Fitting a nanobody to a winged helix-turn-helix protein

Our target was a winged helix-turn-helix domain-containing protein from Muribaculaceae, with this sequence: MATTKVSRNDGEKNGEKNGEKNGEKNGENKVLDIIRKTPDITQPQIAVRTGFSTRKVNRIIASLRENKRIIRVGKTKGGHWEIND

The site took in Ile35, Arg36, Arg65 and Glu66 on the target's helices, Ile71 to Val73, His80, Glu82 and Ile83 on its strands, and Pro39, Lys68, Asn84 and Asp85 in its loops.

The binder was a nanobody, numbered here straight along the chain, and it began as: QVQLVESGGGLVQAGDSLRLACAASGITFSTVNTGWFRQAPGKEREYIARITRKRGSTYYADSVKGRYTISRDNAKNTAYLQMNSLKPEDTANYYCAAVRFNDYGSPNKGTEYWGQGTQVTVSS

A model of the two together, with the target as the first chain:
């Protein structure tokens, strides 16, 4: 079973390798910021606001849920996101 | 077992302030995100404020931003909603809710707890 943990090590020590990881982290942070400000947003609405494909948004959301950073509470249409800050 | 009990509602005049409280038993508020919702007659429930369990990060709906303040007193196991500059449009039943993130099991799960609500009525 693969366990993905966010490392607390300073990524600046590995410059060019961390560029791709920083790109994915920037996408996740953009989605998290939207959820923080608009907790009732849906995944299609996130795609519209970010310009990301729906597939990319769904992958980001799945990763955030897998890592217990967010959960969806209530029904999809009438529910909201809770953020694990 | 887990119980959230709201208090502090009542009838006030426009421009007044009220402070709502949500007392918890069976859970510890420092372990849950805490939020306030309201529902006016004939309208859908509105998510109006939230404070997160660890960082205490706050969210406010645009309809209440700048007028309402959510806070938490972990020693009293109580969350508060300070409501200032109240308007007739703020008339609603106000609900406290708590969400616990499960550390085990499915990553998509949390546990929700809801109070029964306290009525706030703002007359002009």
């Amino acid at each position: 079973m693969a366990t993905t943990k966010v490392s607390r090590n300073d990524g600046e020590k590995n410059g060019e390798k961390n560029g791709e990881k920083n790109g994915e982290k920037n996408g996740e942070n953009k989605v998290l910021d939207i959820i923080r400000k608009t907790p009732d947003i849906t995944q299609p609405q996130i795609a519209v606001r970010t310009g990301f494909s729906t597939r990319k948004v769904n992958r980001i959301i799945a990763s955030l849920r897998e890592n217990k950073r967010i959960i969806r509470v209530g029904k999809t249409k009438g529910g909201h996101w809770e953020i694990n800050d | 077992q887990v119980q959230l009990v709201e208090s502090g509602g009542g009838l006030v005049q426009a421009g007044d302030s009220l402070r709502l409280a949500c007392a918890a038993s069976g859970i510890t508020f420092s372990t849950v995100n805490t939020g306030w919702f309201r529902q006016a007659p004939g309208k859908e429930r509105e998510y109006i404020a939230r404070i997160t369990r660890k960082r205490g990060s706050t969210y406010y709906a645009d309809s209440v931003k700048g007028r309402y303040t959510i806070s938490r007193d972990n020693a009293k196991n109580t969350a508060y909603l300070q409501m200032n500059s109240l308007k007739p449009e703020d008339t609603a039943n106000y609900y406290c809710a708590a969400v616990r993130f499960n550390d085990y099991g499915s990553p998509n799960k949390g546990t929700e707890y809801w109070g029964q609500g306290t009525q706030v009525t703002v007359s002009s």

Nothing was measured experimentally; every structure and binding effect was a computational prediction.

The first candidate changed the binder's CDR3 with Pro107 to Tyr and Lys109 to Tyr. The proline had rested against target Glu66, and the lysine had grazed target Ile71. Predicted binding was higher, and this became the current lead. Neither tyrosine made much contact, but binder Tyr47 gained a hydrogen bond to the backbone of target Arg36, and binder Arg50 settled against target Glu82. The benefit may have been indirect.

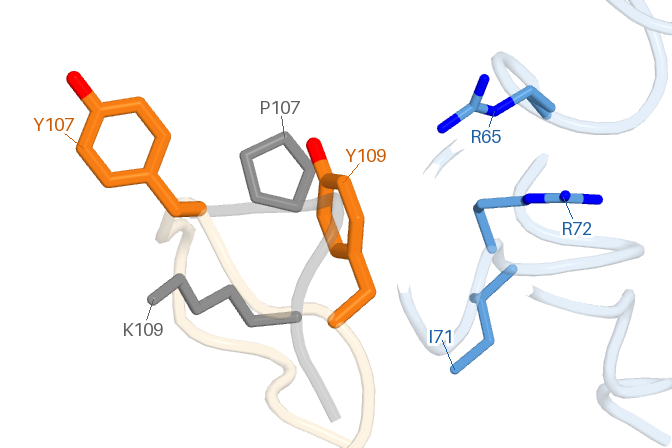
Pro107 to Tyr and Lys109 to Tyr near target Arg65, Ile71 and Arg72, with old side chains gray, new ones orange and target residues blue. Here and below, any dashes link polar atoms that lie close in one sampled model; a bond that most other predictions lack is treated as absent in the text.

Next came Arg100 to Val, Asp103 to Leu and Ser106 to Pro, at CDR3 positions with no lasting hold on the target. Computed binding came out about equal to the current lead, which stayed. Leu103 brushed target Lys68, Ile71 and Asn84, and binder Gly110 formed a backbone hydrogen bond with target Arg72, to no clear advantage.

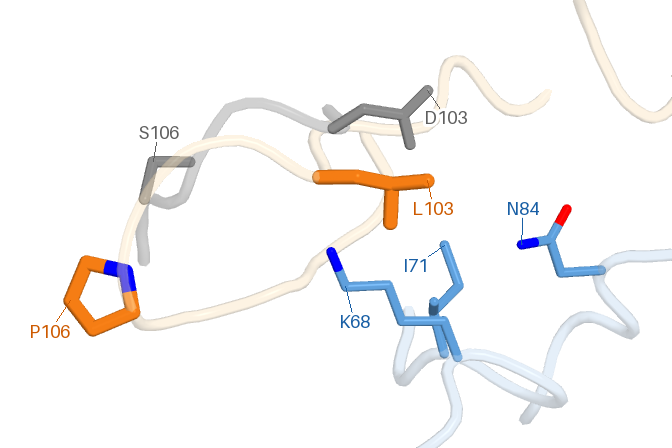
Asp103 to Leu and Ser106 to Pro, with target Lys68, Ile71 and Asn84.

Ser106 to Pro was then paired with Glu112 to Met, where the glutamate had lain against target Val73. This binder was predicted to underperform the current lead. Met112 reached target His80 as well as Val73, while binder Tyr47 left target Lys37. The contacts offered no clear explanation.

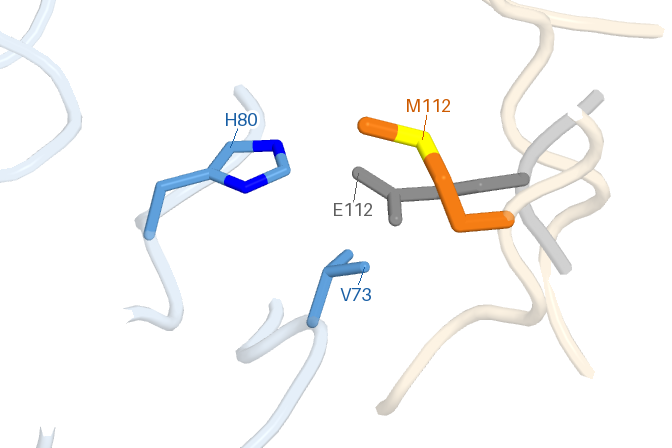
Glu112 to Met, with target Val73 and His80.

Another candidate combined Tyr59 to Ile and Tyr109 to Phe. Tyr59, in CDR2, had hydrogen-bonded to target Arg36 and Asp85, while Tyr109 had skimmed target Ile71 and Arg72. Versus the current lead, this was probably the weaker binder in the modelling. Ile59 still leaned on Arg36, but without a hydroxyl it lost the hydrogen bonds, a plausible part of the cost.

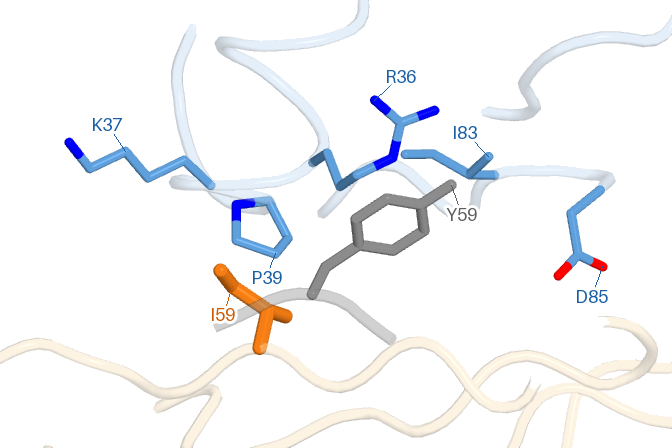
Tyr59 to Ile, with target Arg36, Pro39 and Asp85.

Then came Arg50 to Leu and Phe101 to Met. Arg50, in CDR2, had formed a salt bridge with target Glu82, and Phe101, in CDR3, had sat against target Ile71 and Asn84. The pair produced far looser predicted binding, with no reliable placement on the target. Losing either the charge or the flat ring could have been responsible.

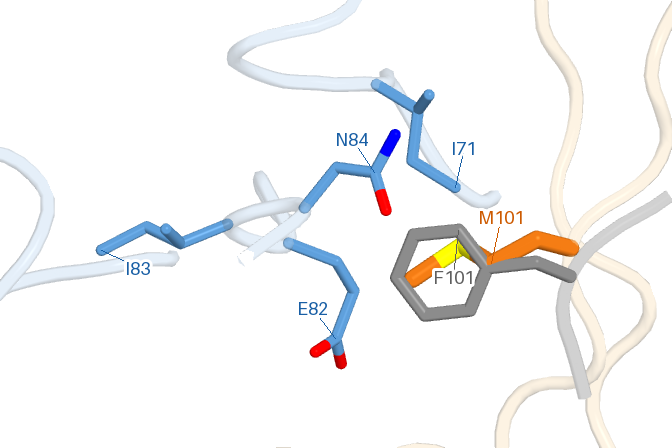
Phe101 to Met, with target Ile71, Glu82, Ile83 and Asn84.

Arg53 to Leu was tried with Phe101 to Tyr. The arginine had hydrogen-bonded to target Asn84, which the phenylalanine also touched. Predicted binding was much lower, and the complex was left uncertain. Leucine could not supply that bond, and tyrosine's hydroxyl may have fitted poorly.

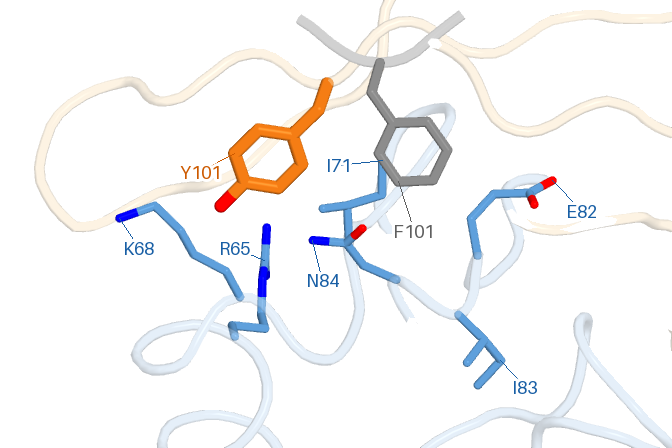
Phe101 to Tyr, with target residues including Ile71, Glu82 and Asn84.

The next replacements, Ser57 to Ala and Tyr59 to His, were both in CDR2. The serine had grazed target Asp85, and the tyrosine had bonded to Asp85 and Arg36. Computed binding came out weaker than for the current lead. The nanobody shifted, His59 lay against target Pro39, and binder Asn33 lost its bond to the backbone of target Ile83. Perhaps the shorter ring could not span the same partners.

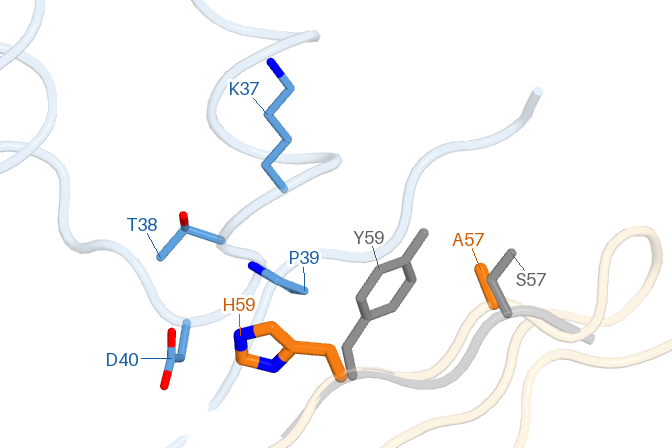
Ser57 to Ala and Tyr59 to His, with target Lys37 through Asp40.

Tyr59 to Trp with Phe101 to Tyr altered both the link to target Arg36 and Asp85 and the ring against target Ile71 and Asn84. This binder was predicted to fall far short of the current lead. No dependable complex emerged, though either enlarged side chain might have crowded the interface.

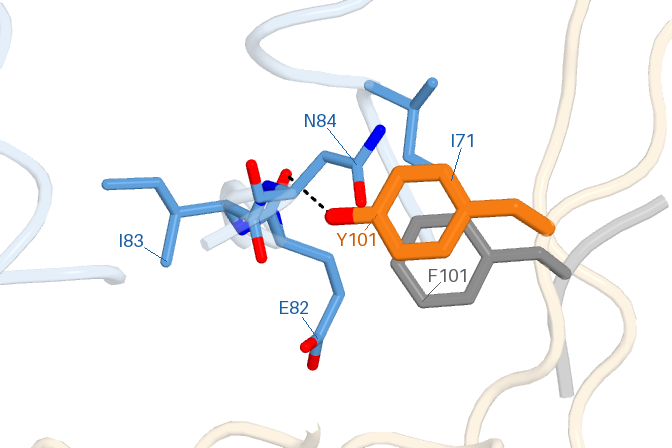
Phe101 to Tyr, with target Ile71 and Glu82 through Asn84.

Tyr59 to Arg with Phe101 to Tyr revisited those same contacts. By prediction, this was much the weaker binder, again without a trustworthy position. Arginine might have repelled target Arg36. Tyr101 had now fared badly with different partners, which cast suspicion on it without isolating it.

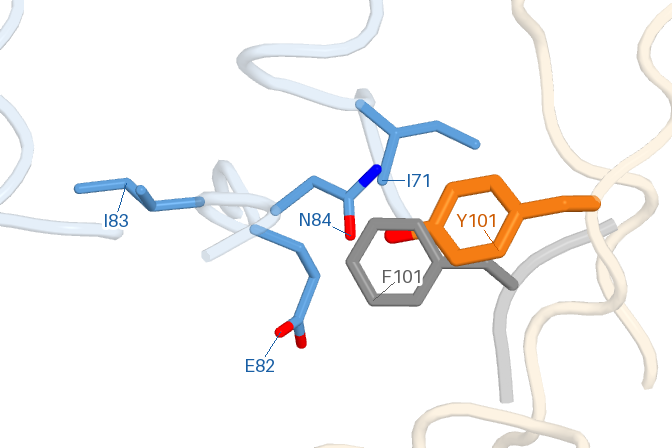
Phe101 to Tyr beside target Ile71, Glu82, Ile83 and Asn84.

We turned to Lys54 to Arg and Glu112 to Ile, whose original residues had rested on target Asp85 and Val73 respectively. They produced predicted binding equivalent to the current lead, which was retained. Both contacts survived, and binder Asn108 gained bonds to the target backbone at Arg65 and Ile70. These two positions seemed to allow some latitude.

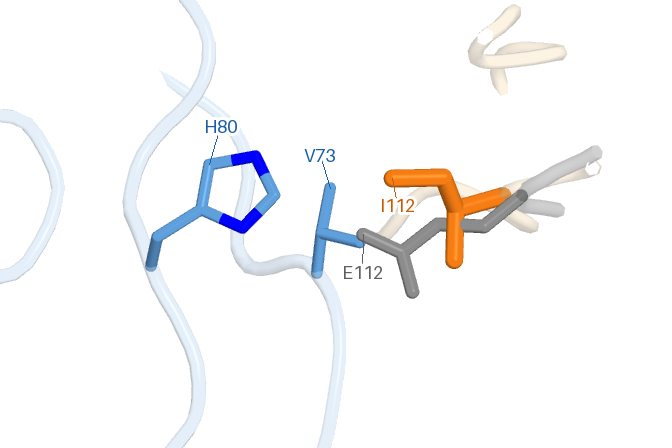
Glu112 to Ile, with target Val73 and His80.

Asp103 to Leu was then combined with Asn108 to Gly. Neither old residue had a persistent target contact in the current lead. Predicted binding was higher, and both replacements were carried forward. The backbones of binder Leu103 and Gly105 now hydrogen-bonded to target Lys68, and binder Tyr107 lay against target Arg65 and Glu66. Leu103 had appeared earlier without a gain, so glycine's small size and flexibility may have helped the loop settle, although it was never tested alone.

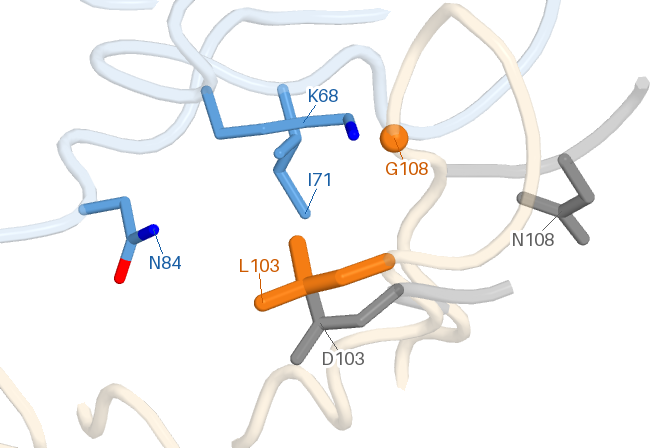
Asp103 to Leu and Asn108 to Gly, with target Lys68, Ile71 and Asn84.

The following candidate carried Arg100 to Val, Tyr104 to Ser and Glu112 to Met. Of the old residues, only Glu112 had a steady partner, target Val73. Computed binding came out stronger, making this the current lead. Met112 covered target Val73 and His80, and binder Arg50 bonded to the backbone of target Arg36, while Val100 and Ser104 made no lasting contact. Methionine plausibly suited that patch, but it had also appeared in a weaker candidate, so the credit belonged to the combination.

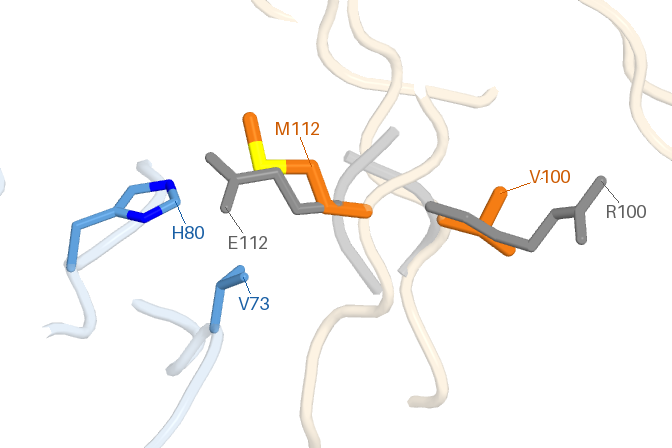
Glu112 to Met and Arg100 to Val, with target Val73 and His80.

Next were Arg53 to Lys, Phe101 to Asp and Gly105 to Lys. Arg53 had bonded to target Asn84, Phe101 had touched target Ile71, Glu82 and Asn84, and Gly105 had bonded to target Lys68. This binder was predicted to underperform the current lead badly, and could not be placed with confidence. Like charges were a possible cause, with aspartate near Glu82 and lysine near Lys68.

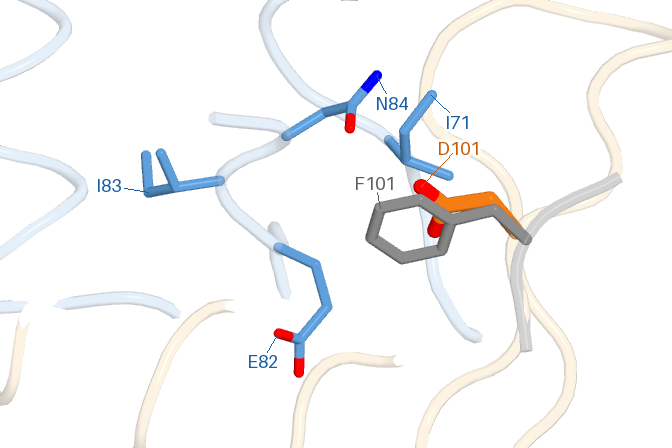
Phe101 to Asp on the current lead's pose, with target Ile71 and Glu82 through Asn84.

Thr52 to Asn came with Gly105 to Asp and Gly108 to Asp. The threonine had hydrogen-bonded to target Asp85, Gly105 had bonded to target Lys68, and Gly108 had brushed target Arg65, Lys68 and Ile71. The modelling made this by far the weaker binder, with no convincing complex. Acids might seem suited to that basic patch, but the loop may have needed glycine's compactness more.

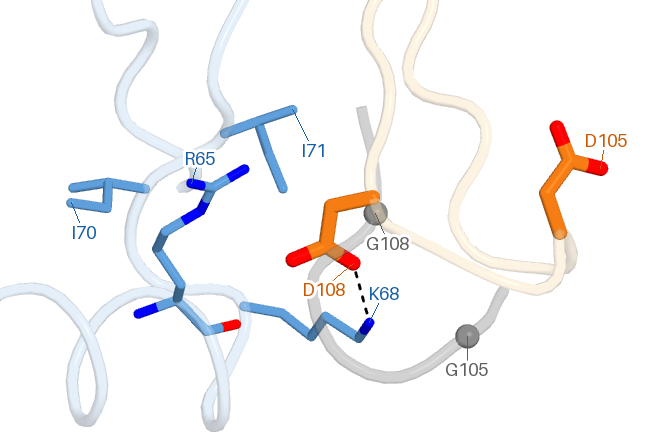
Gly105 to Asp and Gly108 to Asp, with target Arg65, Lys68, Ile70 and Ile71.

Then came Tyr109 to His and Gly110 to Leu. The tyrosine had only skimmed target Ile71 and Arg72, whereas the glycine had bonded to Arg72 backbone to backbone. They produced much looser predicted binding. Leu110 pressed against target Ile71, Val73 and Glu82, but the Arg72 bond vanished, the nanobody moved, and binder Thr52 and Ser57 lost their bonds to target Asp85. The added bulk probably pushed the backbones apart.

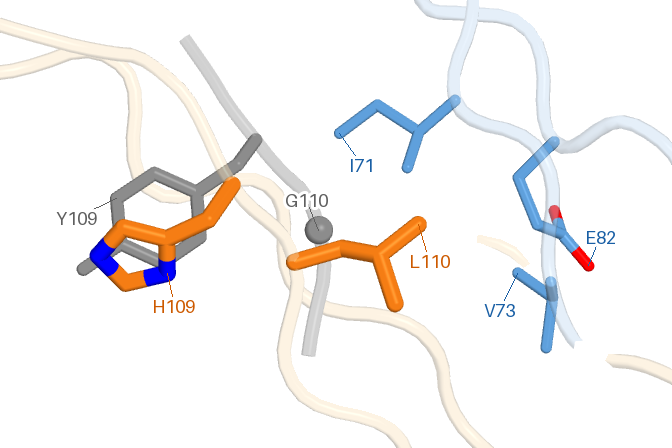
Tyr109 to His and Gly110 to Leu, with target Ile71, Val73 and Glu82.

Another candidate joined Asn33 to Arg, Tyr107 to Val and Gly110 to Thr. Asn33, in CDR1, had bonded to target Glu82 and the Ile83 backbone, Tyr107 had covered target Arg65 and Glu66, and Gly110 had paired with target Arg72. Predicted binding was far lower, and no reliable arrangement appeared. Crowding at position 110 was one possibility among several.

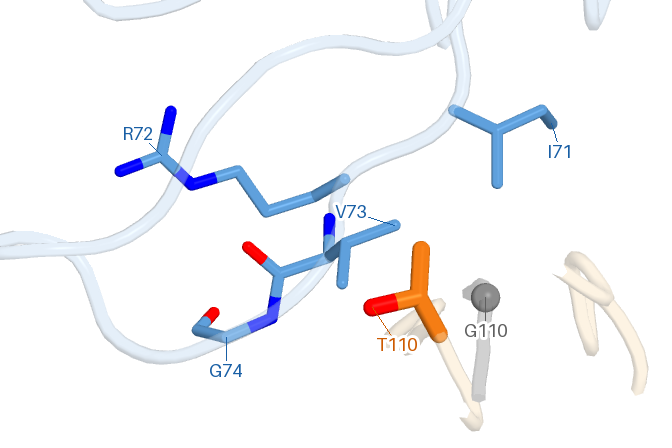
Gly110 to Thr on the current lead's pose, with target Ile71 through Gly74.

We moved to Arg50 to Ile, Arg55 to Asn and Val99 to Tyr. Arg50 had touched target Pro39 and bonded to the Arg36 backbone, Arg55 had held target Asp85, and Val99 had rested on target Glu82. Computed binding came out much weaker, leaving the geometry unresolved. Removing two positive charges near the target's acidic end may have hurt, as may tyrosine's bulk.

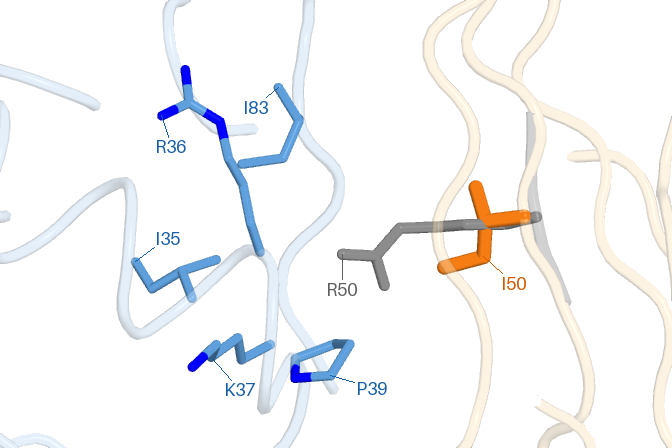
Arg50 to Ile on the current lead's pose, with target residues including Arg36 and Pro39.

Arg50 to Pro and Phe101 to Pro replaced the residues meeting target Arg36 and Pro39 on one side and target Ile71, Glu82 and Asn84 on the other. This binder was predicted to trail the current lead by a wide margin, with no credible placement. Proline probably lacked the reach for either role and may have distorted the backbone.

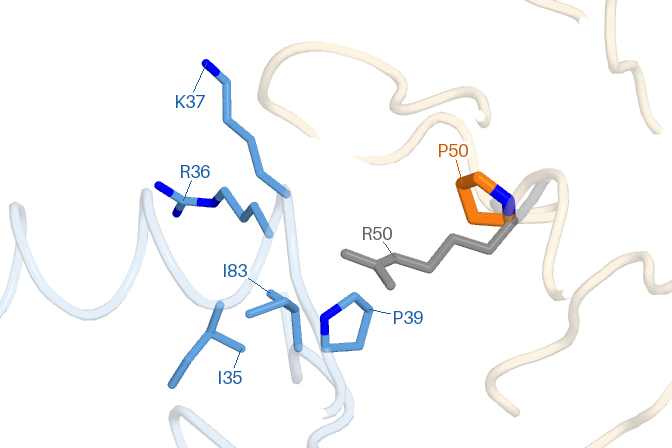
Arg50 to Pro on the current lead's pose, with target Ile35, Arg36, Lys37, Pro39 and Ile83.

Phe101 to His with Gly110 to Met changed the ring beside target Ile71, Glu82 and Asn84 and the glycine paired with target Arg72. Versus the current lead, this was predicted to be much the weaker binder, and its position was uncertain. A smaller, more polar ring and a bulkier residue against the strand could each have contributed.

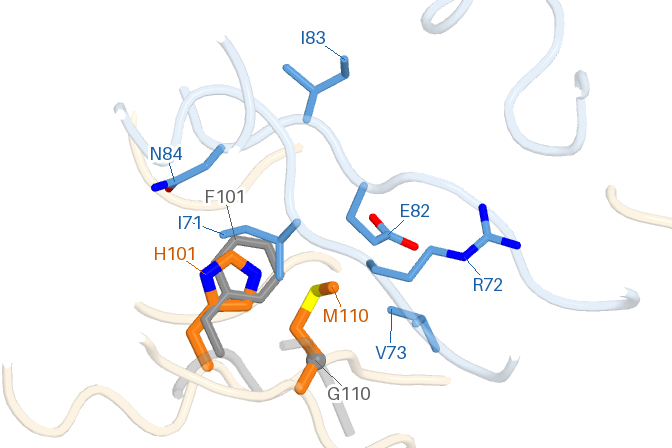
Phe101 to His and Gly110 to Met on the current lead's pose, with target Ile71 through Val73 and Glu82 through Asn84.

The best design overall therefore carried Arg100 to Val, Asp103 to Leu, Tyr104 to Ser, Pro107 to Tyr, Asn108 to Gly, Lys109 to Tyr and Glu112 to Met, all in CDR3. It was predicted to bind far better than the start, with moderate confidence in its interface. Its sequence was: QVQLVESGGGLVQAGDSLRLACAASGITFSTVNTGWFRQAPGKEREYIARITRKRGSTYYADSVKGRYTISRDNAKNTAYLQMNSLKPEDTANYYCAAVVFNLSGSYGYGTMYWGQGTQVTVSS

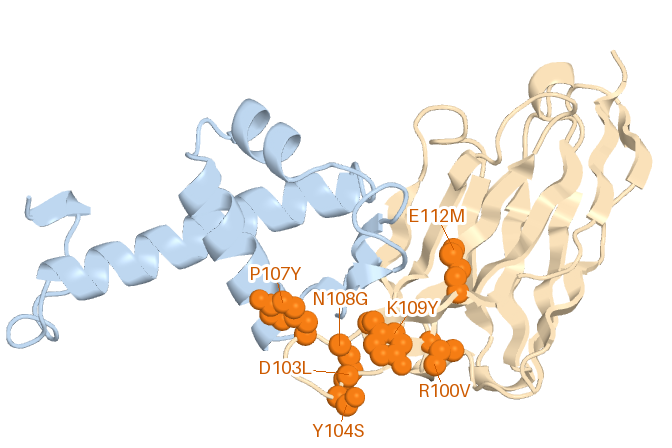
The final complex, with the target pale blue, the binder pale orange and the changed side chains as orange spheres.

So what did this target want? The predictions favored keeping the binder's polar contacts: Asn33 with target Glu82 and Ile83, Arg50 and Tyr59 with target Arg36, Arg53 with target Asn84, and Thr52, Arg55 and Ser57 with target Asp85. In CDR3, they favored phenylalanine at 101 against target Ile71, Glu82 and Asn84, and glycines at 105, 108 and 110, which probably let the backbone approach target Lys68 and Arg72. Around these, Leu103 rested on target Ile71, Tyr107 on target Arg65 and Glu66, and Met112 on target Val73 and His80.

The predictions argued against replacing Phe101, even with another ring, against swapping Tyr59 or making position 50 nonpolar, and against adding side chains to those glycines. Because replacements always came in groups, these remained inferences from patterns. The modelled gains came from reshaping CDR3 while leaving Phe101, Gly110 and the polar residues of CDR1 and CDR2 in place.